Interviewer: Which surface does the binder cover?

Designer: A mostly helical face of a DUF2019 domain-containing protein from Mesorhizobium, with hydrophobic patches among charged side chains. Structures and outcomes are all computed, each effect judged by a predicted interface score without laboratory measurement.

Interviewer: The target reads: MKKVSLSKLTNDELVARYVEIGAAQAEALDNFDTARFNRLFEHEVAVVNELRLRPGDQRRLLISLFDHPNRQVRLNAAESAYMLDRANAHAVLQEIAASRWQPQAGHAGMSLSGIERGDSLILKDFWIPVDKKERAKAVREALAK

The starting antibody Fv, heavy chain (HC) and light chain (LC), is: VH: QVQLVQSGAEVKKPGSSVKVSCKASGGSISSFGVSWVRQAPGQGLEWMGWIYLIFGRTNYAQKFQGRVIITADESSNTAYMELNSLKSEDTAVYYCAKNKLFKFPFSPDSFDDDSNIWGQGTMVTVSS VL: DIVLTQTPLSLPVSLGDQASISCRSSQSLDDDDDDDNFHWYLQKPGQSPKLLIYKASIRASGVPDRFSGSGSGTDFTLKISRVEAEDLGVYFCSQPDKRDETTFGAGTKLELK

Numbering is sequential along each chain. What comes of HC L53P + F102P + F104M?

Designer: HC Leu53 has no stable contact, Phe102 lies against target Leu29, Thr34 and Phe37, and Phe104 against Phe37, Leu75 and His107. Predicted affinity rises, making this the working design. HC Pro102 keeps those partners and adds target His107, while Met104 meets His107 and Met110. The rigid proline and flexible methionine may fit these helices better, though no replacement is isolated.

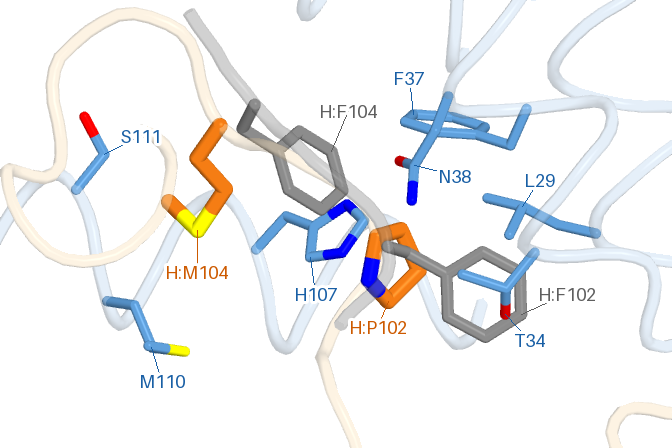
HC F102P + F104M near target Phe37, His107 and Met110, with old side chains gray, new ones orange and target residues blue. Here and below, any dashes link polar atoms that lie close in one sampled model; some don't hold up in repeat predictions, and the text doesn't count them.

Interviewer: And HC F55W + F106E?

Designer: HC Phe55 covers target Pro103, Gly106 and His107. HC Phe106 nestles among target Glu79, Leu121, Ile122 and Phe126, with a backbone hydrogen bond to Leu121. The pair brings a large predicted loss. HC Trp55 shifts toward target Leu29, and HC Glu106 leaves the hydrophobic cluster and sits near target Glu79, probably adding repulsion.

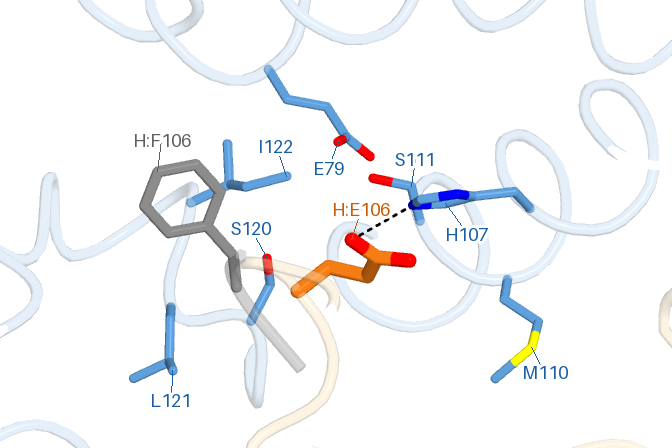
HC F106E with target Glu79, His107 and Leu121.

Interviewer: What about HC I54L + K103G with LC R99V?

Designer: HC Ile54 touches target Gly106 and Met110, and LC Arg99 touches target Phe32. HC Lys103 rests on target Asn38 and Phe41, bonds to Asn38 through its backbone and salt-bridges Glu42. Predicted affinity falls sharply. HC Leu54 keeps its partners, but Gly103 and LC Val99 lose theirs. Glycine probably also loosens the loop.

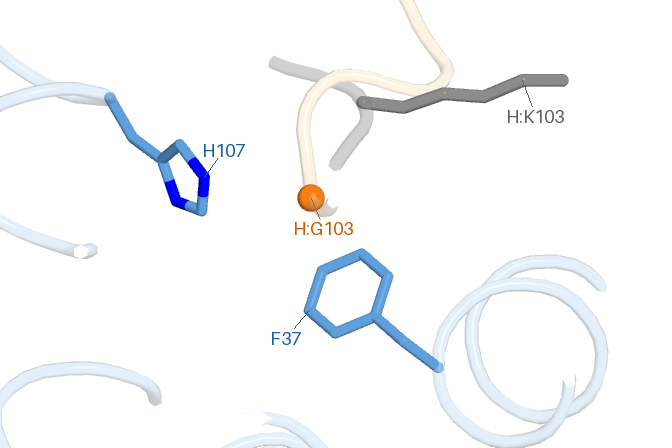
HC K103G near target Phe37 and His107, with the old binder laid onto the new pose.

Interviewer: HC P102K + P105N with LC D34A?

Designer: HC Pro102 sits in its patch around target Phe37, HC Pro105 meets target Phe41 and Glu79, and LC Asp34 has no lasting partner. This is far inferior by the score. No reliable pose emerges, so contacts cannot explain it, though both prolines may brace the loop.

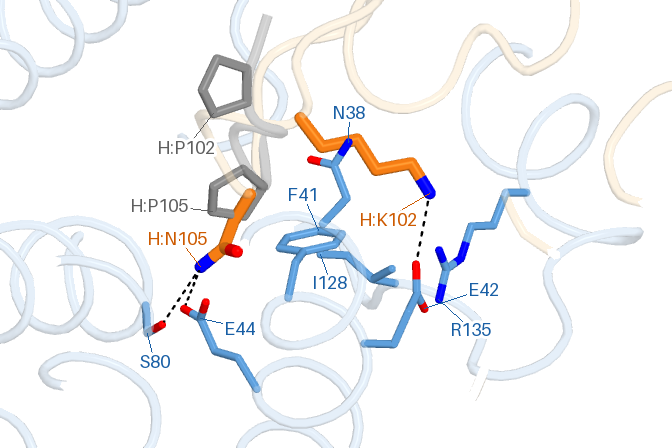
HC P102K + P105N with target Asn38, Phe41 and Glu42.

Interviewer: How do HC R57G + K103L and LC N37F fare?

Designer: HC Arg57 hydrogen-bonds to target Leu29's backbone and leans on Phe32, HC Lys103 pairs with target Glu42, and LC Asn37 grazes target Ala35 and Arg39. They underperform badly in silico. LC Phe37 gains packing, which apparently cannot offset losing both basic residues' contacts.

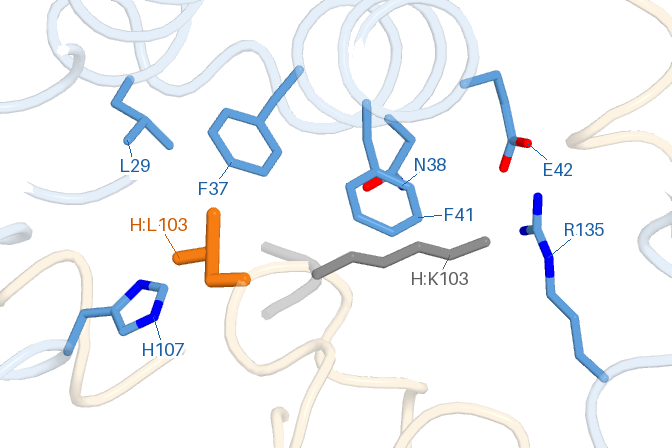
HC K103L with target Asn38, Phe41 and Glu42.

Interviewer: Take HC P102Y + F106L with LC D32E.

Designer: HC Pro102 adjoins target Phe37, HC Phe106 fills the cluster around target Leu121, and LC Asp32 salt-bridges target Arg39. The predicted loss is large. HC Leu106 still packs but lacks the backbone bond, and LC Glu32 loses the bridge. Bulky HC Tyr102 may also displace neighbors, since HC Phe55 sheds contacts.

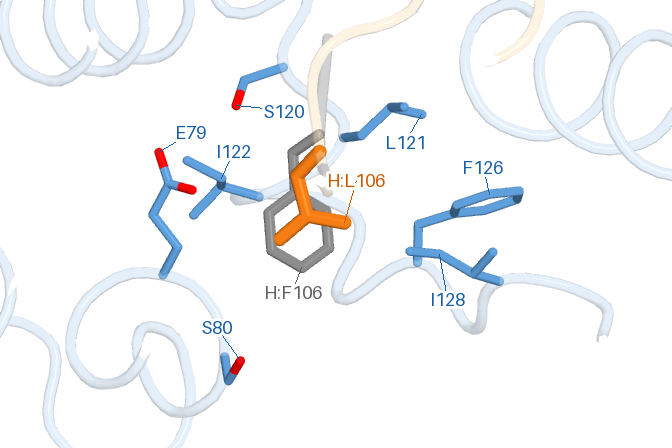
HC F106L with target Leu121, Ile122 and Phe126.

Interviewer: What of LC D97N + R99K?

Designer: LC Asp97 has no stable partner, and Arg99 lies against target Phe32. The pair is superior by the score and becomes the working design. LC Lys99 still meets target Phe32, and LC Asn97 stays free, so contacts do not explain the gain.

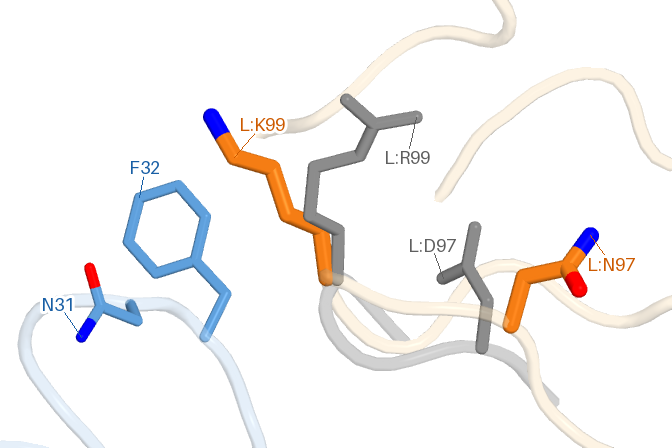
LC D97N + R99K near target Asn31 and Phe32.

Interviewer: And HC W50R + P102S + M104L?

Designer: HC Trp50 touches target Phe32, HC Pro102 the Phe37 patch, and HC Met104 target His107, Met110 and Ser111. Predicted affinity falls steeply. The model finds no dependable placement, so I can only suspect that charged and polar substitutes suit these nonpolar contacts poorly.

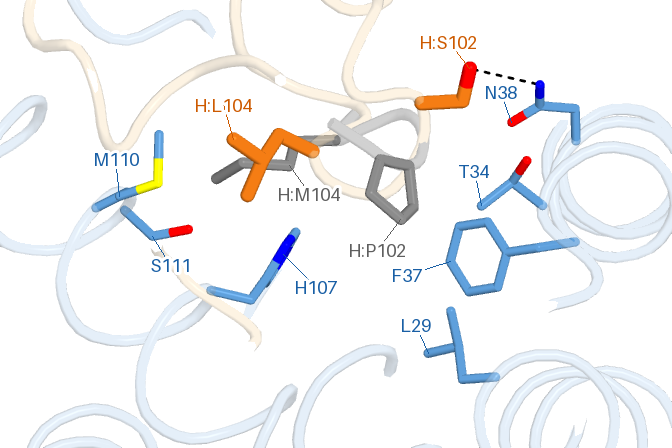
HC P102S + M104L with target Phe37, His107 and Met110.

Interviewer: HC K103V + F106M?

Designer: HC Lys103 holds target Asn38, Phe41 and Glu42, while HC Phe106 packs against and bonds to target Leu121. The result is a large predicted loss. HC Val103 preserves the backbone bond and packing but not the salt bridge, and Met106 loses its backbone bond and target Glu79. Hydrophobic contact alone seems insufficient.

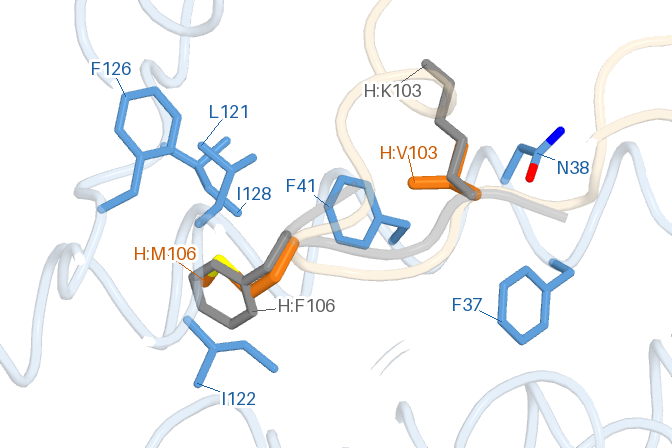
HC K103V + F106M with target Asn38, Phe41 and Leu121.

Interviewer: What happens with HC R57L + P105Y + F111I?

Designer: HC Arg57 bonds to target Leu29, and HC Pro105 meets target Phe41 and Glu79. HC Phe111 spans target Phe41, Leu121, Phe126, Ile128, Arg135 and Val139. This underperforms in silico. HC Tyr105 finds new partners, but Leu57 loses the hydrogen bond and Ile111 retains only target Ile128, probably being too small for that broad patch.

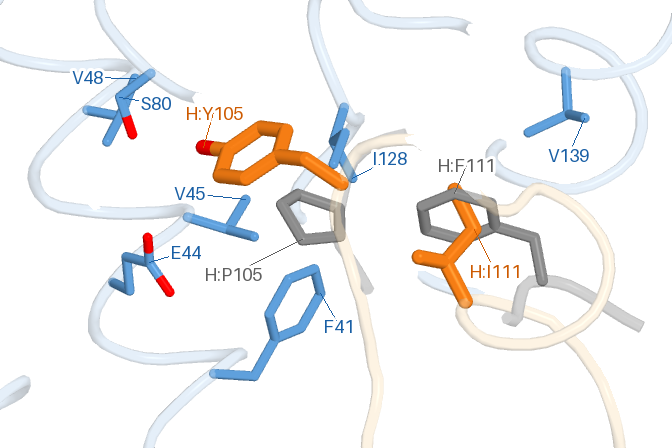
HC P105Y + F111I with target Phe41, Ile128 and Val139.

Interviewer: How about HC G56E + N99Q with LC D30Y?

Designer: Neither HC residue has a stable contact, and LC Asp30 only brushes target Arg39. This round outperforms the working design in silico and takes its place. LC Tyr30 hydrogen-bonds to target Asp33 and lies across Asp33, Ala35 and Arg39. A ring with a hydroxyl plausibly suits this mixed edge, although the HC replacements, which scarcely reach the target, could contribute.

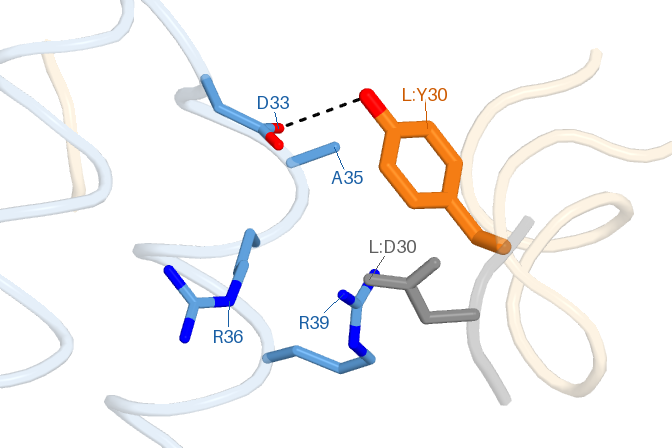
LC D30Y with target Asp33, Ala35 and Arg39.

Interviewer: HC R57Y + F106Y with LC D100N?

Designer: HC Arg57 bonds to target Leu29, HC Phe106 occupies its cluster, and LC Asp100 forms hydrogen bonds with target Phe32 and Thr34. The variant is much inferior by the score. HC Tyr57 loses its bond, Tyr106 loses target Phe126, and LC Asn100 releases target Thr34. Aspartate's charge may suit that backbone and hydroxyl better than an amide does.

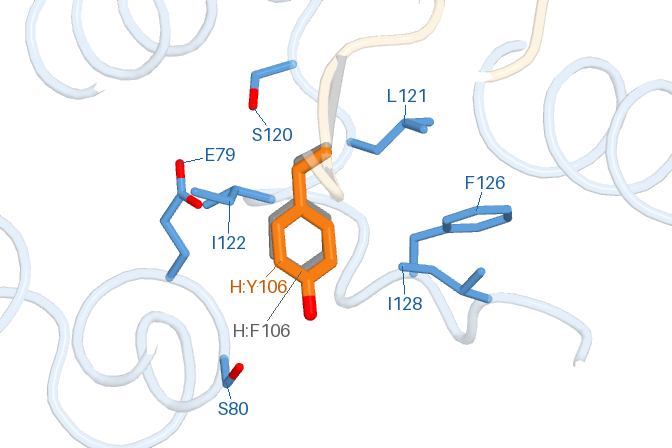
HC F106Y with target Glu79, Leu121 and Phe126.

Interviewer: Consider HC I54F + M104L with LC N37Q.

Designer: HC Ile54 touches target Gly106 and Met110, HC Met104 touches target His107 and Met110, and LC Asn37 skims target Ala35. Predicted affinity falls. HC Phe54 loses target Gly106, but HC Leu104 keeps its partners, LC Gln37 settles on target Ala35 and new hydrogen bonds appear elsewhere, so the contacts give no clear reason.

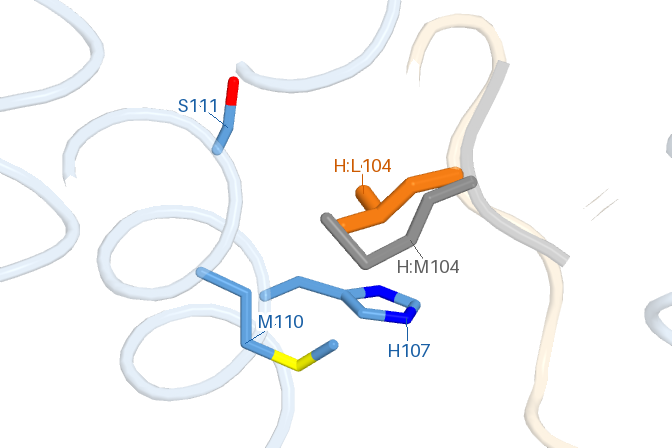
HC M104L with target His107, Met110 and Ser111.

Interviewer: And HC F106M + P108V?

Designer: HC Phe106 has its usual cluster, and Pro108 touches target Leu121 and Leu143. It is a predicted loss. HC Met106 keeps only target Leu121 and Ile122, without the backbone bond, while HC Val108 trades target Leu143 for Val139. Methionine probably fills the space less well than a ring.

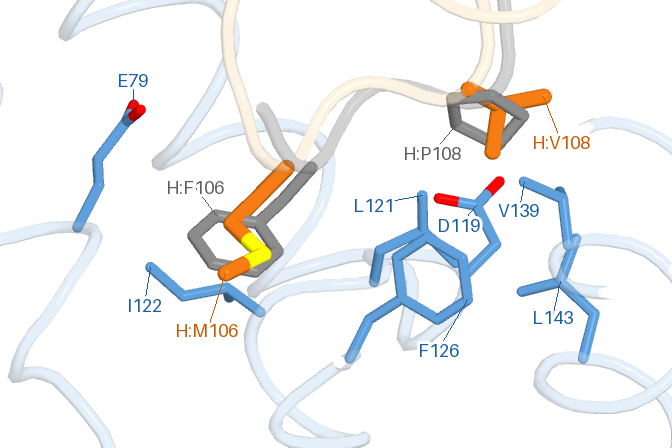
HC F106M + P108V with target Leu121, Ile122 and Leu143.

Interviewer: What do HC L101Y and LC D33A + N37H do?

Designer: HC Leu101 rests on target Met110, LC Asp33 salt-bridges target Arg39, and LC Asn37 is just within reach of target Ala35. Predicted affinity falls a long way. LC His37 packs against target Ala35, but HC Tyr101 leaves target Met110 and LC Ala33 cannot form the bridge. Either loss could matter.

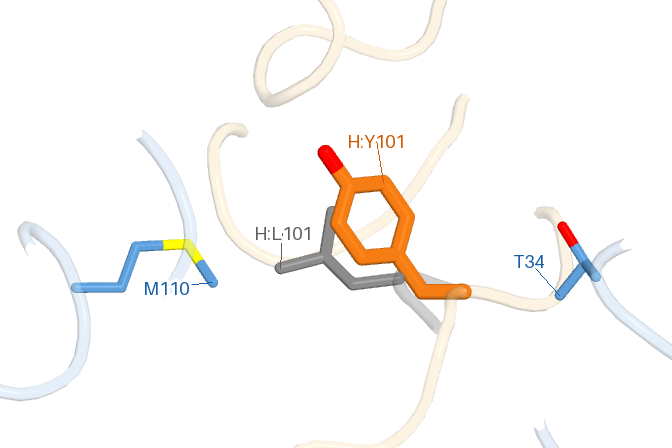
HC L101Y with target Thr34 and Met110.

Interviewer: HC I54V + F55L + F106R?

Designer: HC Ile54 and Phe55 flank target Gly106, and HC Phe106 sits among target Leu121, Ile122 and Phe126. The set underperforms heavily in silico. HC Val54 and Leu55 keep their partners, whereas Arg106 loses the backbone bond and approaches target Arg52 and Arg59, suggesting repulsion.

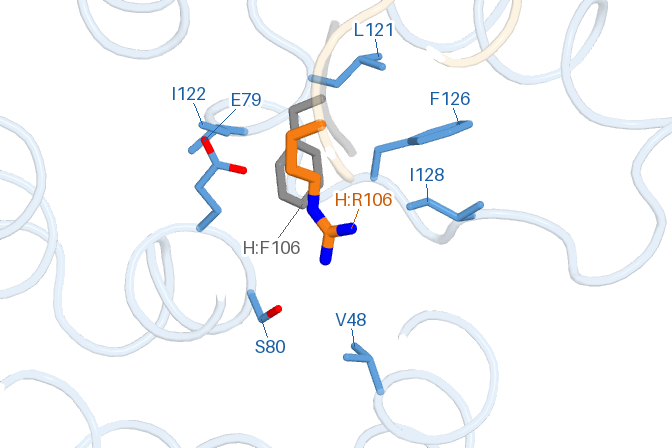
HC F106R with target Glu79, Leu121 and Ile122.

Interviewer: Which design comes out best?

Designer: The one carrying HC L53P + G56E + N99Q + F102P + F104M and LC D30Y + D97N + R99K. It is far superior to the start by the score, with a confidently predicted interface: VH: QVQLVQSGAEVKKPGSSVKVSCKASGGSISSFGVSWVRQAPGQGLEWMGWIYPIFERTNYAQKFQGRVIITADESSNTAYMELNSLKSEDTAVYYCAKQKLPKMPFSPDSFDDDSNIWGQGTMVTVSS VL: DIVLTQTPLSLPVSLGDQASISCRSSQSLYDDDDDDNFHWYLQKPGQSPKLLIYKASIRASGVPDRFSGSGSGTDFTLKISRVEAEDLGVYFCSQPNKKDETTFGAGTKLELK

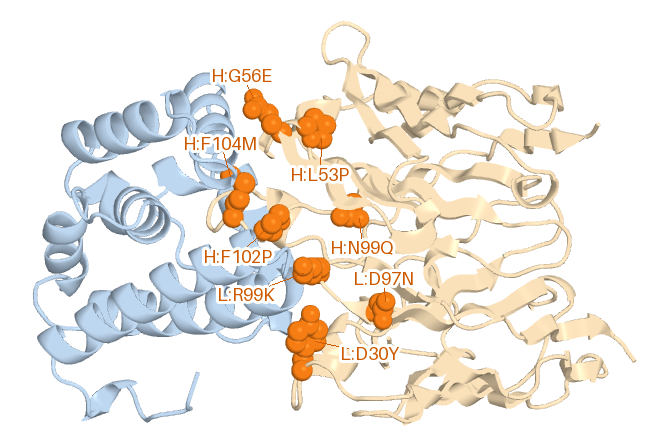
The final complex, target pale blue and binder pale orange, with side chains that differ from the start as orange spheres.

Interviewer: What does this target want from a binder?

Designer: The predictions favor a largely hydrophobic third HC loop: prolines at 102 and 105 against target Phe37 and Phe41, methionine at 104 against Met110, and phenylalanines at 106 and 111 around Leu121 and Phe126. HC Ile54 and Phe55 cover the surface around target Gly106.

They also favor specific polar pairings: HC Lys103 with target Glu42, HC Arg57 with target Leu29's backbone, LC Asp100 with target Thr34, and LC Tyr30 and Asp33 beside target Arg39.

They disfavor replacing HC Phe106, whether with charged or other hydrophobic residues, swapping out the loop prolines, and giving up those salt bridges or hydrogen bonds. Since replacements always come in groups, each single preference remains an inference.